A nanobody against a mycobacterial DUF3060 protein

The binder covers a patch of neighbouring strands and the loops beside them on a DUF3060 domain-containing protein from Mycobacteriaceae. The surface mixes aromatic and aliphatic side chains with polar groups and exposed backbone. Every structure and outcome here is computed, and no binding has been measured.

Target sequence: MKWSALAGVLLGLGAGSLGAAASVHAVPGDIHIYGVHETHVLDCNGGTLFINGVNLTIHAMGTCYAVTTQGSQNTVIADTILNDVTVYGYDTTVYYHNGDPLLFDRGRELGMTNRLQRVPA

Starting nanobody (VHH): QVQLVESGGGLVQAGGSLRLSCGASGTTFPLFFMGWYRQASGKQRELVASIIDNGITKYADSVKGRFTISRDNAKNTVYLQMNSLKPEDTAVYYCKAVELRDYRLDDYWGQGTQVTVSS

Folding the sequences together gives this model.
């Protein structure tokens, strides 16, 4: 049986069956967020968070193994990051409250500015 | 594979102008970073000007107000307009591009074009 989350209650026209209920499953592996001008709140649940976009704001609850971003003008505010933070791009901020990850700013060598730092909770 | 071809170098008198061009092939998207670097004899290669995929530019302090970088996405080409040239601008000028795809940076360099500014 695959793990899956069943979300919500199906609301159909004519009051058919309400939406599929959320199924509570462990979500192993990585989380990928793609978008432009979006805000997301999520739980890393021990996985790696991949962000690819422009002007994304991500509130990452729980424990992330790693955070990797691509694009520009993105902001990640994480609770805990264990292994590493890697930023490809520019004008991107990764704040985290806990952990001692390795920090890799791949934009810095191209003269770009990013901010990767631990901040008080 | 991205390939870069520079042109527009040459000999010019101080106070003159040159326009360098760098055409990129092997990609259908605007490159993440394009820039011009220069290397004078016996010196380290230095950034002269760069432009990123959203159009933001950067310049070395020594060229601000005299040089302008621009790009034409339809031609996949970056330009360096060099005005008010000085003998200290004499160098081999290199085009650089960086492709960012799937969380990977790949660097590409042109062969270089000589710019010589005589006094």
């Amino acid at each position: 049986m695959k793990w899956s989350a069943l979300a919500g209650v199906l609301l159909g026209l004519g009051a058919g069956s309400l939406g599929a209920a959320a199924s509570v499953h462990a979500v192993p592996g990585d989380i990928h967020i793609y978008g432009v001008h979006e805000t997301h709140v999520l739980d890393c649940n021990g996985g790696t968070l991949f962000i690819n976009g422009v002007n994304l704001t991500i509130h990452a609850m729980g424990t992330c193994y790693a955070v990797t971003t691509q694009g520009s003008q993105n902001t990640v505010i994480a609770d805990t990051i264990l292994n590493d933070v890697t930023v490809y791009g520019y004008d991107t901020t990764v704040y985290y409250h806990n952990g001692d990850p390795l920090l890799f700013d791949r934009g810095r060598e191209l003269g770009m500015t990013n901010r990767l730092q631990r901040v008080p909770a | 594979q991205v390939q870069l071809v520079e042109s527009g170098g040459g000999l010019v008198q101080a106070g003159g102008s040159l326009r360098l061009s760098c055409g990129a092939s092997g990609t259908t998207f605007p490159l993440f970073f394009m820039g011009w670097y220069r290397q004078a004899s016996g010196k380290q290669r230095e950034l002269v000007a760069s432009i990123i995929d959203n159009g933001i530019t950067k310049y070395a302090d020594s060229v601000k107000g005299r040089f302008t970088i621009s790009r034409d996405n339809a031609k996949n080409t970056v330009y360096l307009q060099m005005n008010s040239l000085k003998p200290e601008d004499t160098a081999v000028y290199y085009c650089k591009a960086v492709e960012l795809r799937d969380y990977r940076l790949d660097d590409y360099w042109g062969q270089g074009t000589q710019v010589t500014v005589s006094s």

Residues are numbered sequentially along each chain, not by an antibody scheme. All swaps are in the binder, and each variant is made from and compared with the template, meaning the best design so far.

L105Y changes a CDR3 leucine that rests against target Y88 and R106. The variant comes out far ahead in the prediction and becomes the template. The tyrosine keeps both partners, reaches target E109 and L110, and hydrogen bonds to the backbone of G89 and R106. The gain probably comes from pairing a broad ring with a hydroxyl that can engage exposed backbone.

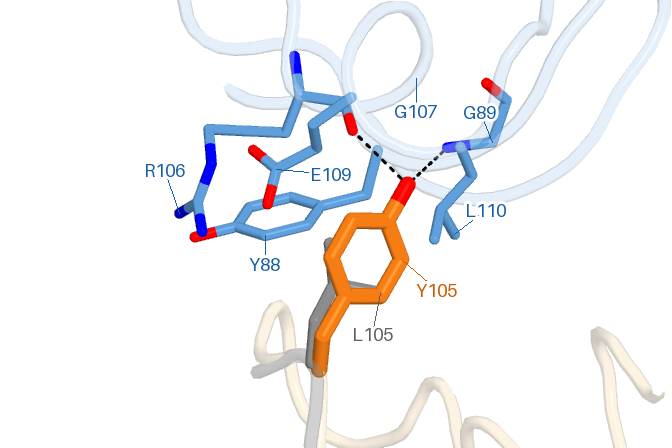
L105Y among target Y88, G89, R106, E109 and L110, with the old side chain gray, the new one orange and the target's residues blue. Here and below, any dashes link polar atoms that lie close in one sampled model; the text counts only contacts that most of the models share.

V98L lengthens a CDR3 valine that touches target L110. By the model, the variant is far less likely to bind, and it is set aside. No reliable placement on the target emerges. Both side chains are hydrophobic, so shape is the likely issue: leucine branches farther from the backbone and may not fit where valine does.

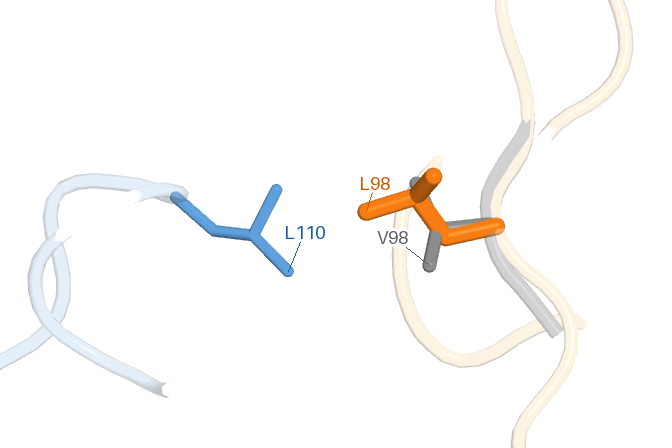
V98L beside target L110, with the variant laid onto the template's pose.

F32I+F33S+D53E+N54K alters CDR1 and CDR2 together. In the template, binder F32 lies against target G89, Y90, L110 and M112, F33 touches L110 and M112, and D53 and N54 both hydrogen bond to Y90. This combination is expected to be a much weaker binder and is dropped. Its position on the target is uncertain. Losing two rings while lengthening both partners of Y90 could undo this side of the interface, but no single swap can be blamed.

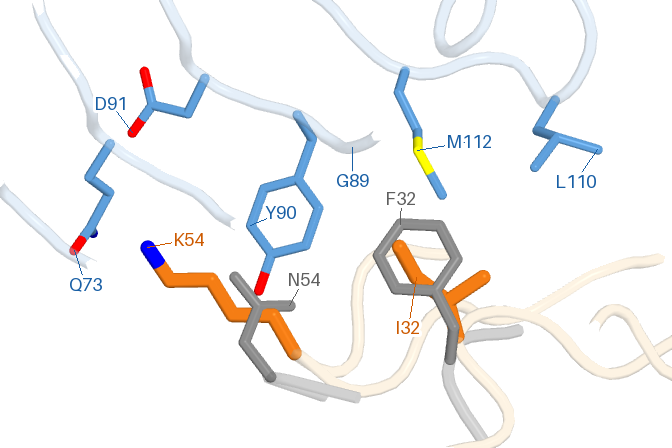
The F32I and N54K swaps near target G89, Y90, L110 and M112.

R104S shortens a CDR3 arginine that only grazes target Y88. It falls far behind in the prediction, so the arginine stays. The model finds no convincing complex, which the loss of so faint a contact does not explain.

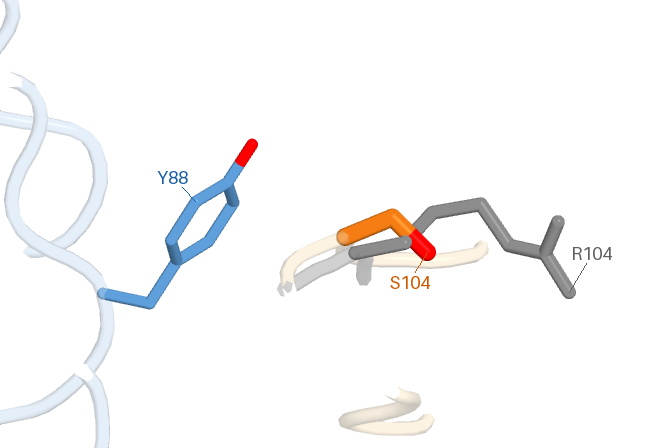
R104S next to target Y88.

F32Y adds a hydroxyl to the CDR1 ring that meets target G89, Y90, L110 and M112. The model makes this variant much less likely to bind, and F32 is retained. The tyrosine keeps the same neighbours and even gains a hydrogen bond to the backbone of Y90, so the contacts alone do not account for the result. One possibility is that burying the hydroxyl costs more than the bond returns.

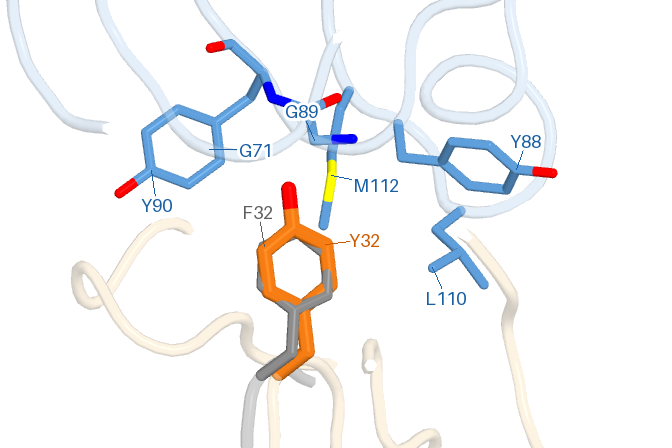
F32Y among target G89, Y90, L110 and M112.

N54L replaces a CDR2 asparagine that both leans on target Y90 and hydrogen bonds to it. A weaker binder is expected, and the template is unchanged. Leucine still touches Y90, but its side chain cannot make the hydrogen bond. This suggests that the polar link matters more here than hydrophobic contact.

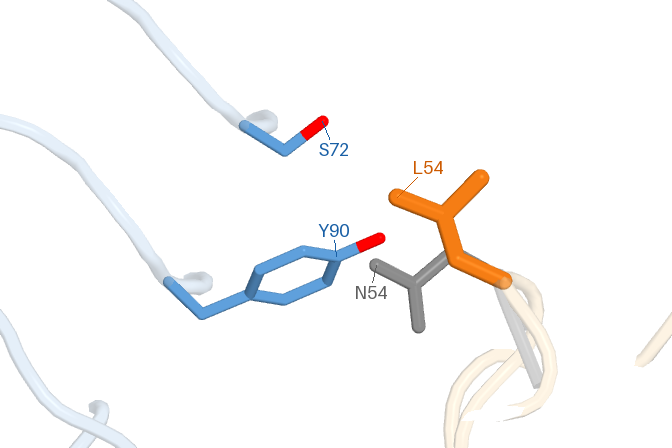
N54L near target S72 and Y90.

L100W puts a large ring in place of the CDR3 leucine that sits against target Q70 and Y88. The prediction leaves it far behind the template, and it is not kept. The binder no longer has a well-defined pose, plausibly because tryptophan is too bulky for the space leucine fills.

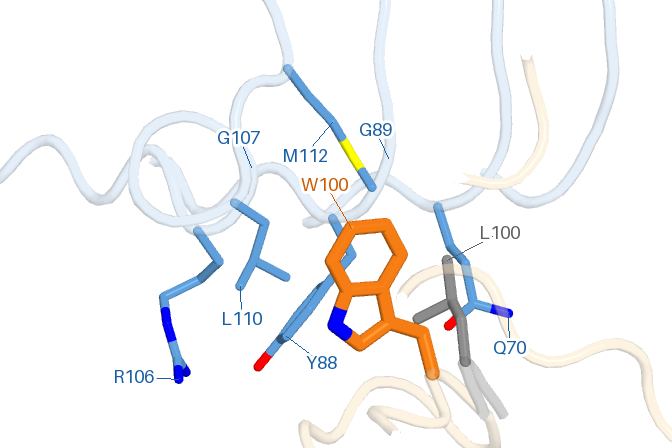
L100W with target Q70, Y88, G89, R106 and L110.

Y103E swaps a CDR3 tyrosine that spreads over target F50, I51, N52, T68, T69, Q70 and Y88, while its backbone hydrogen bonds to Q70 and Y88. Binding is far less likely, by the model, and the tyrosine remains. No trustworthy complex is predicted. Glutamate probably cannot cover this broad, uncharged stretch of strands, and its charge would be costly to bury there.

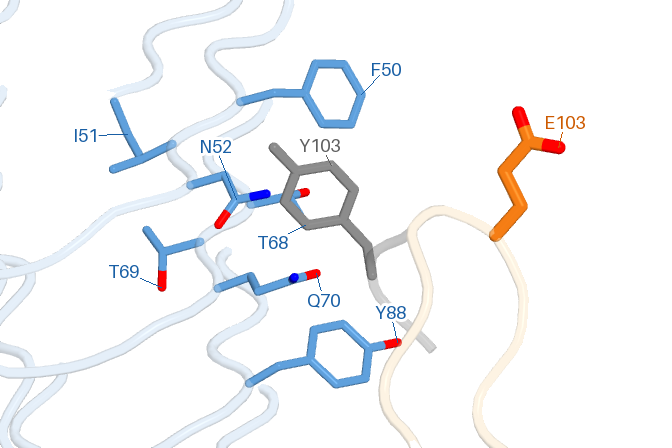
Y103E, laid onto the template's pose, by target F50, N52, T68, Q70 and Y88.

K96L changes a lysine at the base of CDR3 that has only a marginal contact with target L110. The variant is expected to bind much more weakly and is discarded. It has no dependable pose, even though leucine might seem a natural partner for L110. The contacts offer no explanation; the lysine may help support the binder's own loop.

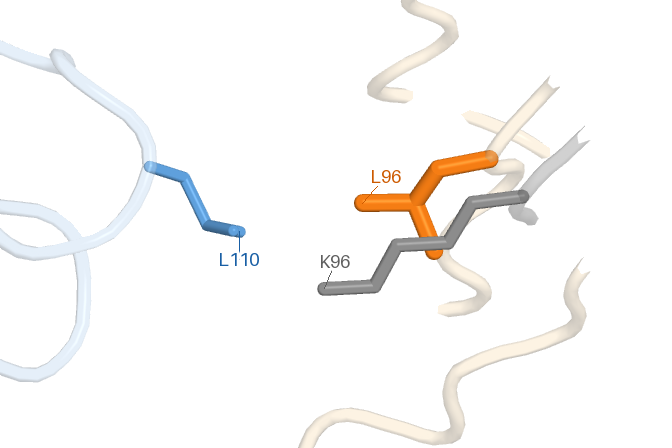
K96L near target L110.

R104G removes the side chain of the arginine that brushes target Y88. This variant comes out far behind in the prediction, and R104 stays. As with serine, the model cannot place the binder with any certainty. Glycine could loosen the loop, though that would not account for the serine result.

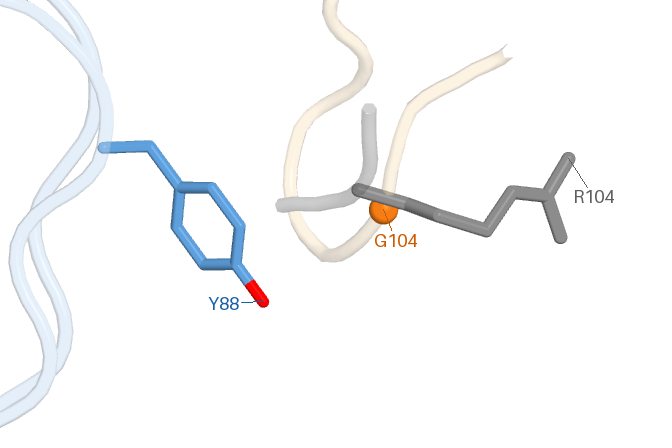
R104G by target Y88, with the variant laid onto the template's pose.

R104L puts a hydrophobic side chain at the same position, on the fringe of target Y88. The expectation is a far weaker binder, so it is not carried forward. Leucine still skims Y88, while elsewhere binder D53 loses its hydrogen bond to target Y90. Taken with serine and glycine, this suggests an indirect role for arginine, perhaps through its charge or by positioning its neighbours Y103 and Y105.

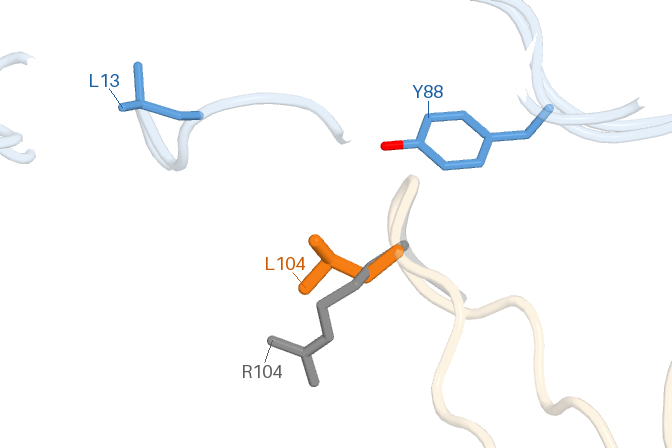
R104L with target L13 and Y88, the template binder laid onto the new pose.

L100G strips away the leucine side chain that contacts target Q70 and Y88. By the model, it is much less likely to bind, and L100 is kept. Glycine hardly reaches Q70 and loses Y88. Binder F32 also parts from target G89, and binder Y105 loses its bond to the backbone of R106. Since tryptophan fares badly too, the position seems to need a medium-sized side chain that steadies the surrounding contacts.

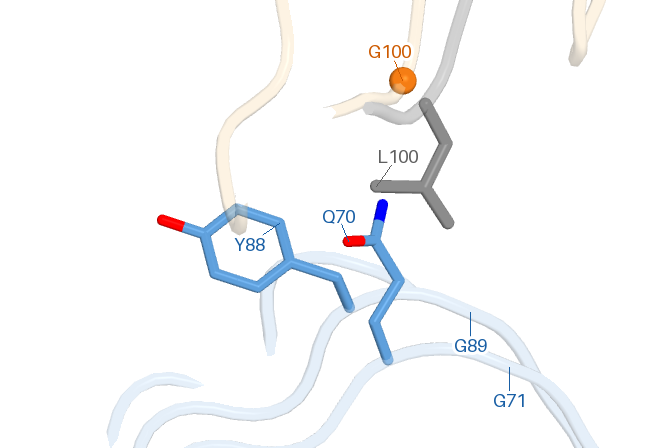
L100G among target Q70, G71, Y88 and G89.

I52V trims a methyl group from a CDR2 isoleucine lying against target Y90 and M112. It comes out ahead in the prediction and is the new template. Valine touches the same residues, so the contacts do not show why. The smaller side chain may let CDR2 settle more comfortably against them.

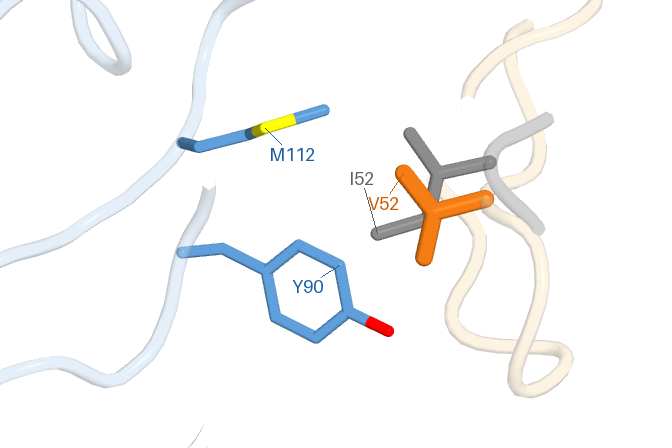
I52V beside target Y90 and M112.

Y105L restores the starting leucine where the template's tyrosine contacts target Y88, R106 and L110 and bonds to the backbone of G89 and R106. The reversal is expected to be a much weaker binder, so Y105 stays. Leucine retains Y88 and R106 but gives up L110 and the hydrogen bonds, and binder Y103 slips away from target I51. This mirrors the forward swap and supports the idea that tyrosine anchors CDR3.

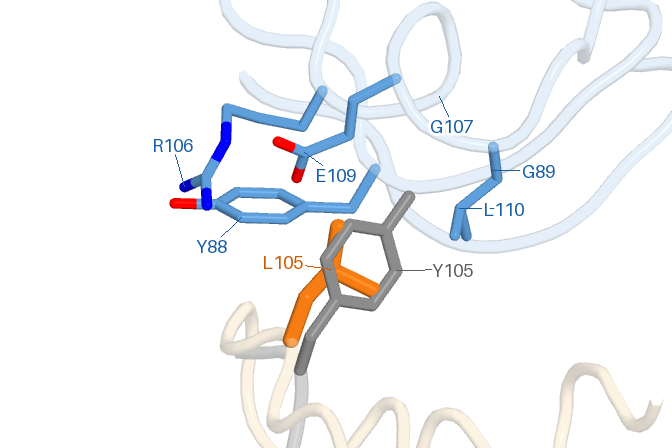
Y105L among target Y88, G89, R106, E109 and L110.

F33W+N54S+K58N+D102N touches all three CDRs. In the template, binder F33 rests on target L110 and M112, N54 contacts and hydrogen bonds to Y90, K58 touches G111 and bonds to its backbone, and the backbone of D102 bonds to Q70. The variant is more likely to bind, by the model, and all four swaps pass into the template.

Binder W33 keeps L110 and M112 and adds a hydrogen bond to the backbone of L110. S54 preserves the bond to Y90 without leaning on it, and binder I56 now meets that tyrosine. N58 touches G111 without the former bond, while N102 keeps its backbone link to Q70. Tryptophan's mix of ring and hydrogen-bond donor plausibly suits this loop, but none of the swaps is tested alone, so the credit belongs to the set.

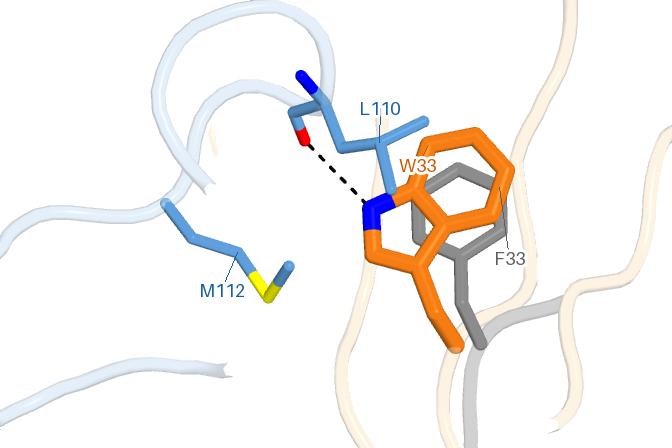
The F33W swap against target L110 and M112.

W33G+N58K+Y103F+Y105D changes binder W33, which holds target L110 and M112, and N58, which touches G111. It also changes Y103, lying across the strands around target T68 and Q70, and Y105, which bridges Y88, R106 and L110. The combination lands far behind in the prediction and is dropped. No credible pose remains. Removing the rings at 33 and 105 is a likely cause, but the effects cannot be separated, and whether phenylalanine alone could serve at 103 stays open.

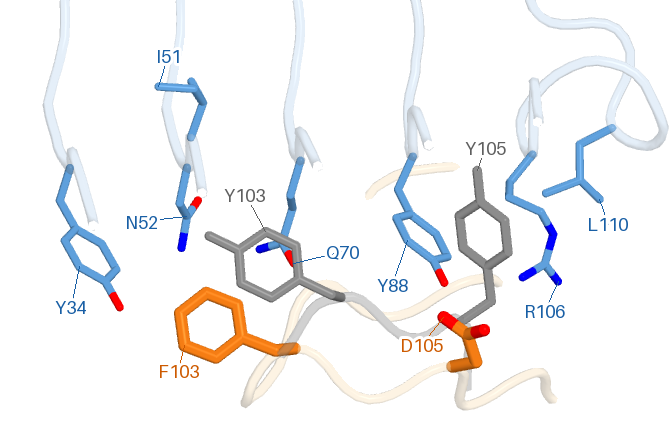
Y103F and Y105D, laid onto the template's pose, near target I51, N52, Q70, Y88, R106 and L110.

F32D puts a short acid in place of the ring that now contacts target G89, Y90 and M112. A far weaker binder is expected, and the template stands. Aspartate makes no lasting contact with the target. Together with F32Y, this suggests that the site suits a ring with no polar group.

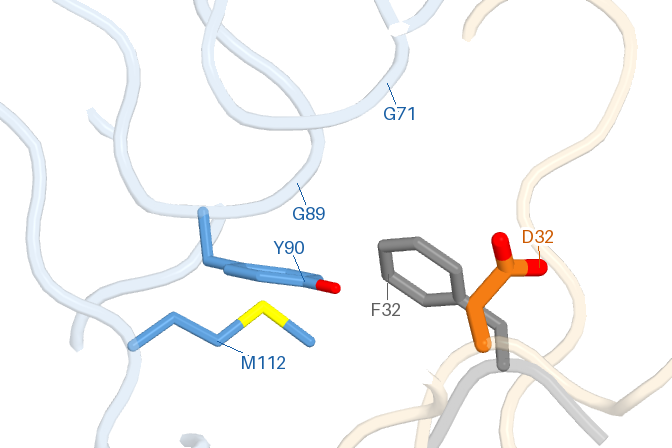
F32D near target G71, G89, Y90 and M112.

The best design overall is F33W+I52V+N54S+K58N+D102N+L105Y. It comes out far ahead of the starting nanobody in the prediction, and its interface is modelled with confidence.

Final sequence: QVQLVESGGGLVQAGGSLRLSCGASGTTFPLFWMGWYRQASGKQRELVASIVDSGITNYADSVKGRFTISRDNAKNTVYLQMNSLKPEDTAVYYCKAVELRNYRYDDYWGQGTQVTVSS

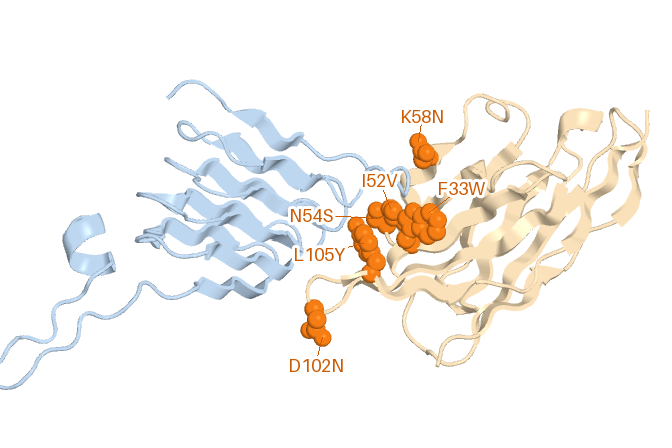
The whole final complex, with the target pale blue, the binder pale orange and the side chains that differ from the start as orange spheres.

The predictions favor a binder whose CDR3 carries two tyrosines. Binder Y103 covers the strands at target F50, I51, T68 to Q70 and Y88, with backbone bonds to Q70 and Y88. Binder Y105 reaches Y88, R106 and L110 and bonds to the backbone of G89 and R106, the best-supported gain because it holds in both directions. Beside them, the model prefers closely sized aliphatic side chains: leucine at 100 against target Q70 and Y88, and valine at 98 against L110.

Around target Y90 and the loop from L110 to M112, the favored binder has a nonpolar ring at 32, a compact valine at 52, and polar residues at 53 and 54 that hydrogen bond to Y90. Tryptophan at 33 is favored as part of a set with S54, N58 and N102. In the final model, binder S50 also bonds to the backbone of target L110, and framework L47 rests against that residue.

The predictions argue against extra bulk at binder positions 98 and 100, glycine at 100, a hydroxyl or acid at 32, glutamate at 103, and leucine at 54 or 105. They also favor leaving binder K96 and R104 alone, although both make only faint contact with the target.